The chemical problem at this site is how to cover exposed hydrophobic and aromatic side chains while accommodating the lysines scattered around them. The target was a NUDIX domain-containing protein from Mollicutes, possibly a single domain of it, and the binder was a 73-residue helical minibinder. All structures and binding outcomes here were predicted, and none was measured.

Target sequence: MKIGNTIIENGIKDNEKIKQRTTVRAIILYKDRVLMLYSEKYNDFIFPGGGIKKDETHEEALKRELYEEVGARKVEVIKLLGYIEEKRHGISGSDSVYNQKSYYYICKIGQIGEPNFVGREKEDVLKAKYVDIDDVIKHNSKIIKDKNHQQKGFKTVLLRENRALEYIKDTYFKNNL

Starting binder: MTLEEQYIEKVEDFITKNEIFEYILKEALKEMKQGGGEIKQDTMRFAKRLLKRWEEFKKEEKAKIFDLYDKIN

Co-folded model of the target and the binder:
């Protein structure tokens, strides 16, 4: 199920080469809280997850990303919620435009362990923690509106994450659950 | 999107969200059986709020589904 309309970043030029990207995201719930990765570099919250590698299933990608980002070794995929589509610029200084499809899965993990970051993730300080869903939505909304933090590609990522959080909140936490 | 497509999507969404409620309640039940003291009491209060919200959710969403059906027919 597609969750809302495609999120399209402003300023995408005609003639830009468009790349396709598919990601998986893990939604891990404990009571009123959700497991998020806090980025010290960007001062924002994102779901654990990332791109799917060649010949990887969604489950394999989720398990790999949760091991790398959270140190989780026992991972159970419970249910696919749906997907969110976005068209955006690259974040890491790339001039590429991405059509990205992000799949959101309810997952269960064991204990949070030591992360095993690779590549570019070593350049950011990502911390996994359970956070109140409303607090994350409010925080990310503030960062989306911060005029001093307007990198290309950045806004649609947080709009997407907040949309997924709102979907969960509307179901499960509505009216101070 | 047509009214029929909206109706189908709303029914699918209803099923998905009910499965989330059930999952979270099952997890709360496990914690109530294993926990003690304040953790157990907190989880019991959470489960009560979840069950109340779940009842309200079902009522609200069924009304929306029936309204869509009436608009089709």

Binder helix 1 lay across the target's strands, including I78, L81 and I106, and reached a target helix carrying Y167, T171 and Y172. Binder helix 2 ran past the target's loop residues K31, D32 and K174. Each trial modified the best design so far, called the reference. Below, changes are always in the binder.

Trial 1, T16Q in helix 1, scored about level with the reference. Threonine had rested against target K79, whereas the longer glutamine hydrogen-bonded to target Y167 and the L81 backbone. Polar groups give up water to form such bonds, which may explain the even trade. The change was not kept.

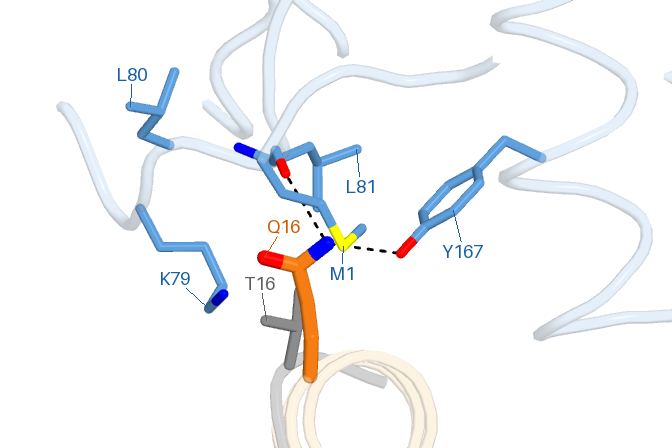
T16Q near target K79, L81 and Y167, with the old side chain gray, the new one orange and target residues blue. Here and below, any dashes link polar atoms that lie close in one sampled model; the description keeps to bonds found in a majority of the models.

Trial 2 combined T43W and K62L in helix 2 and was predicted to bind better. Threonine had hydrogen-bonded to target K31, while tryptophan lay against both Y30 and K31, and binder E31 lost its contacts with that pair. Position 62 had no steady target contact either way. The broad indole was the likelier contributor, though this trial could not separate the changes. Both entered the reference.

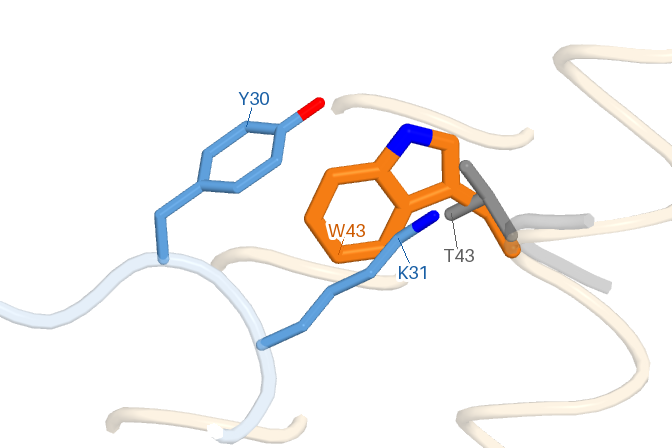
T43W beside target Y30 and K31.

Trial 3, E27T in helix 1, was expected to reduce affinity. Glutamate had lain along target K108 and formed a salt bridge with it. Threonine, short and neutral, made no lasting contact, suggesting that reach and negative charge mattered here.

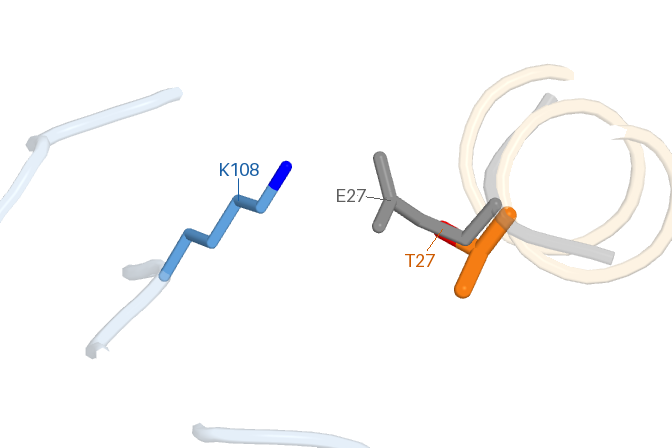
E27T beside target K108.

Trial 4 introduced I20R and Y23R in helix 1 and scored far below the reference. Isoleucine had sat against target L81, I106 and T171, and tyrosine against I78 and I106. The variant could not be placed reliably on the target. Burying charges on this largely nonpolar patch was probably costly, though either arginine could have been responsible.

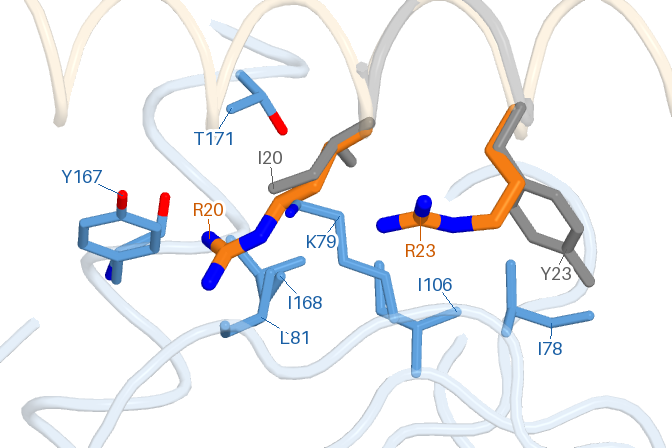
I20R and Y23R laid onto the earlier design's pose, near target I78, L81, I106 and T171.

Trial 5, D42E in helix 2, left predicted affinity essentially unchanged. Both acids formed a salt bridge with target K31, whose flexible side chain presumably accommodated either length. The reference kept aspartate.

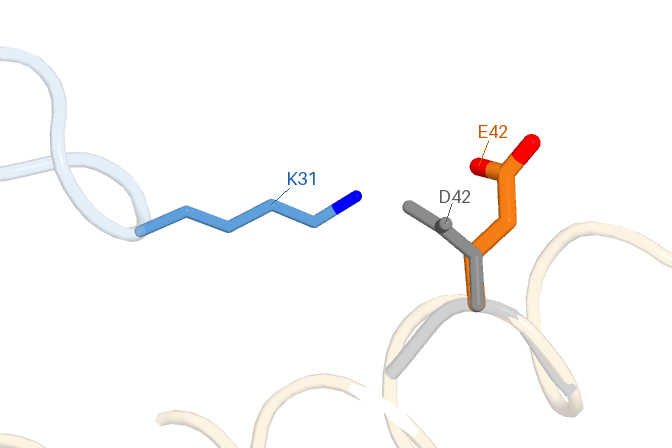
D42E beside target K31.

With E19Y in helix 1 and L50H in helix 2, trial 6 was predicted to bind worse. Tyrosine touched target I78 and K79 but gave up glutamate's salt bridge to K79. Histidine lost leucine's glancing contact with target T171, and binder I20, F46 and R53 each lost some packing. Either change could have contributed.

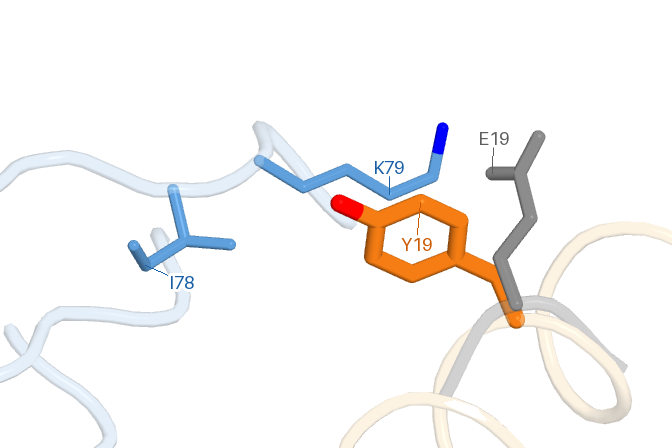
E19Y beside target I78 and K79.

Trial 7 paired F21E in helix 1 with F46Y in helix 2 and scored far below the reference. Glutamate only grazed target T171, where phenylalanine had packed. Tyrosine at 46 retained target K31 but lost Y172, and binder I20 slipped from I106 and T171. Added polarity may have disrupted the packing from either position.

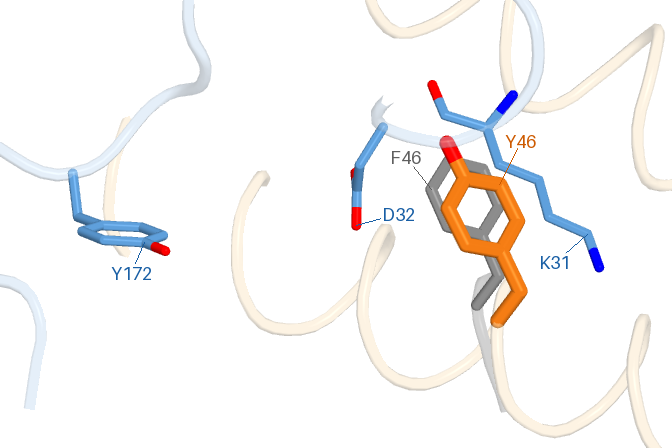
F46Y near target K31, D32 and Y172.

Trial 8, W43Q, was expected to reduce affinity. Glutamine left target Y30 and scarcely reached K31. Binder E31 regained its hydrogen bond to Y30, apparently too little compensation. This single change supported the idea that tryptophan's broad surface had helped in trial 2.

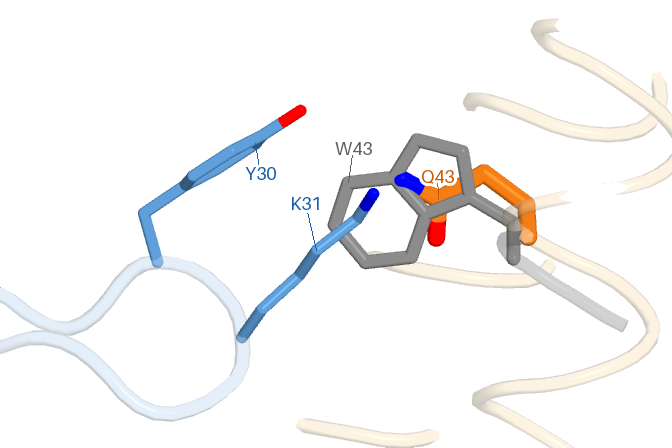
W43Q beside target Y30 and K31.

For trial 9, E12D and E19N in helix 1, the prediction was much worse binding. The shorter aspartate nearly lost touch with target M1, while asparagine stayed against K79 without a salt bridge. Both replacements of binder E19 had now removed that charge pair and fared poorly, although neither was tested alone.

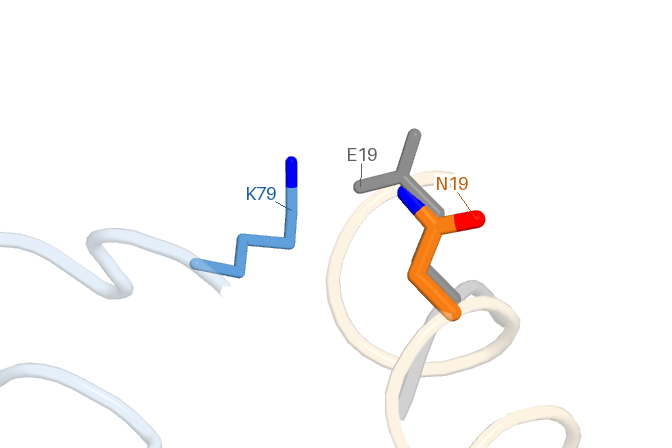
E19N beside target K79.

Trial 10, D67E in helix 2, scored much the same as the reference. Neither acid engaged the target, so a neutral result was unsurprising, and the change was dropped.

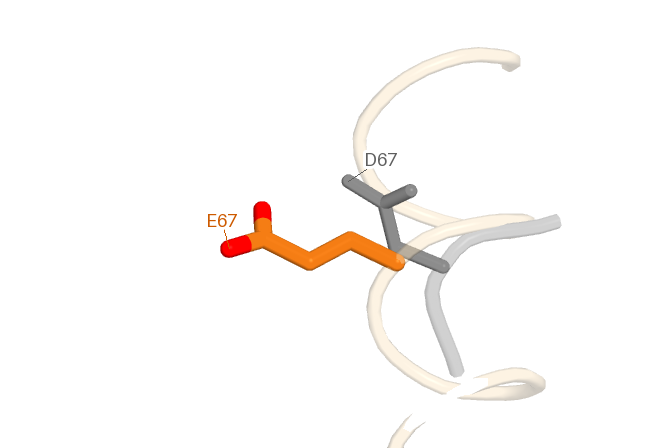
D67E, with no target residue close enough to be drawn.

Trial 11 made D42S and R53Y in helix 2 and was predicted to bind far worse. Serine reduced the salt bridge with target K31 to a hydrogen bond. Tyrosine kept arginine's packing on target Y172 and F173 but lost K174 and the hydrogen bond to the D170 backbone. Polar interactions suffered at both positions, so their shares were unclear.

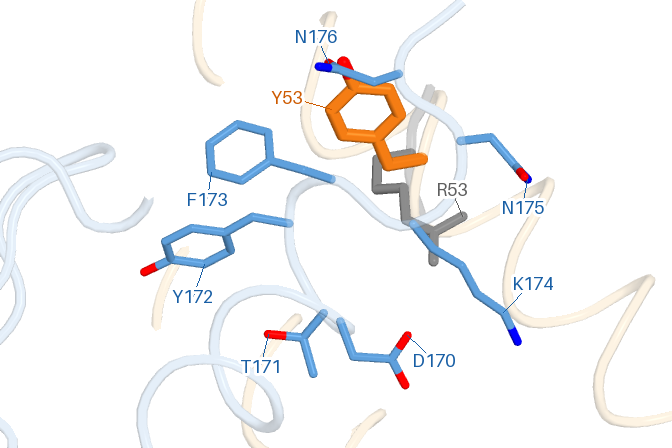
R53Y near target D170, Y172, F173 and K174.

Trial 12, F46I, was expected to reduce affinity sharply. Isoleucine touched target K31 but not Y172, and binder D42 lost its salt bridge. New packing by binder T16 and L50 did not compensate. Hydrophobicity alone seemed insufficient, with the branched side chain a poor substitute for a flat ring.

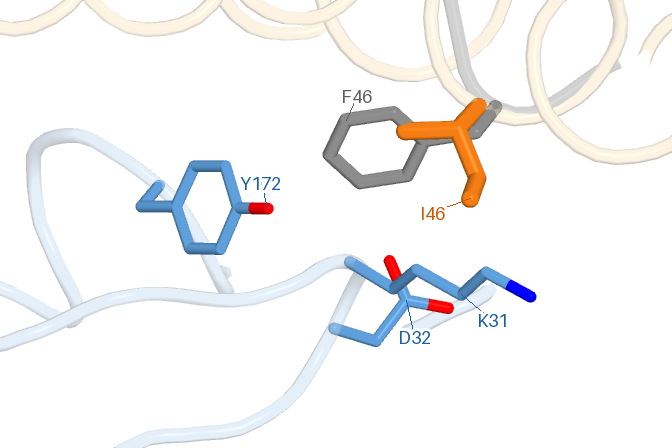
F46I near target K31, D32 and Y172.

Trial 13, F46A, also scored far below the reference. Removing the ring that had spanned target K31 and Y172 left no dependable binding pose. Together with the isoleucine and tyrosine variants, this suggested an anchor that needed phenylalanine's shape and possibly its lack of a hydroxyl.

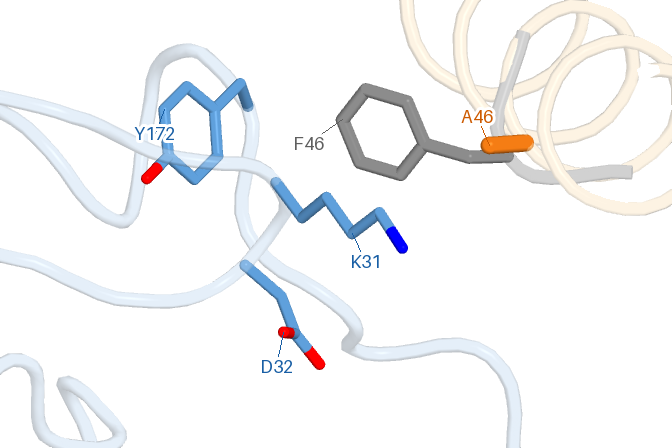
F46A near target K31, D32 and Y172.

Trial 14 tested L50H alone, and it was predicted to bind worse. The marginal contact with target T171 disappeared, while binder R49 gained a salt bridge to target D32. These contacts did not readily explain the decline. Since L50H was unfavorable by itself, trial 6 could not be blamed on E19Y.

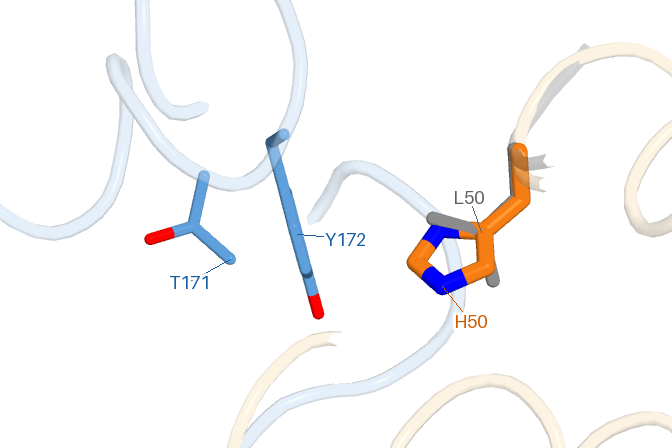
L50H near target T171 and Y172.

Trial 15 combined R53I and E56Y in helix 2 and was expected to enhance affinity. Isoleucine gave up the hydrogen bond to the target's D170 backbone but packed against Y172, F173 and L177. Tyrosine reached target K174 and L177, where glutamate had made no steady contact. Wider coverage of this end of the target may have outweighed the lost polar contacts, which included some in helix 1. Both changes were carried forward.

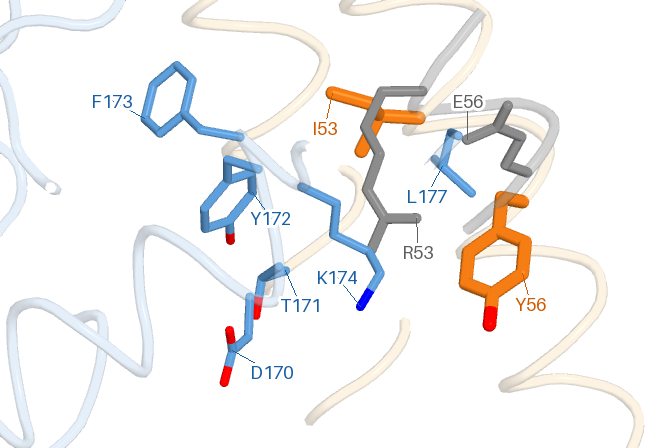
R53I and E56Y near target Y172, F173, K174 and L177.

Trial 16, I53R, scored above this new reference and was kept. The restored arginine hydrogen-bonded to target N176 and the backbones of D170 and T171, while packing on Y172 and K174. Binder Y56 shifted onto N176, which also hydrogen-bonded to the backbone of binder K52. Arginine thus outscored isoleucine in the same background, pointing to E56Y as the source of the previous gain.

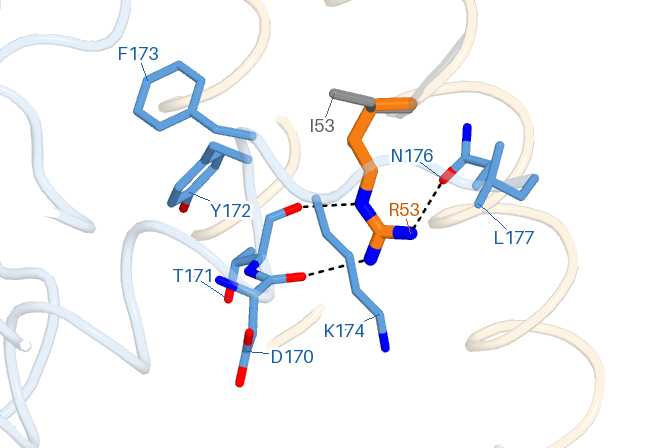
I53R near target D170, T171, Y172, K174 and N176.

That last design was the best overall. It differed from the start by T43W, E56Y and K62L, had a confidently modelled interface, and was predicted to bind far better.

Final binder: MTLEEQYIEKVEDFITKNEIFEYILKEALKEMKQGGGEIKQDWMRFAKRLLKRWEYFKKEELAKIFDLYDKIN

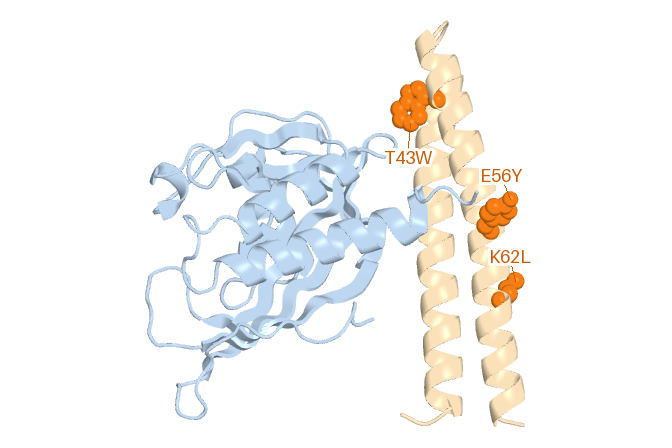
The final complex, with the target pale blue, the binder pale orange and side chains that differ from the start as orange spheres.

For this target, the predictions favored a nonpolar center on helix 1, with binder I20, F21, Y23 and I24 covering target L29, I78, L81, I106, T171 and Y172. At its rim they favored glutamate at binder 27 for target K108 and, less certainly, glutamate at 19 for K79 and either acid at 42 near K31.

On helix 2, they favored tryptophan at 43 against target Y30 and K31, and phenylalanine at 46, which ended up against target K31, D32 and F173. Arginine at 53 suited the backbone carbonyls at the end of the target's helix, with tyrosine at 56 covering the loop beyond. The predictions argued against putting charges in the nonpolar center, shrinking the aromatics at 43 and 46, placing histidine at 50, or removing the acids that faced the target's lysines.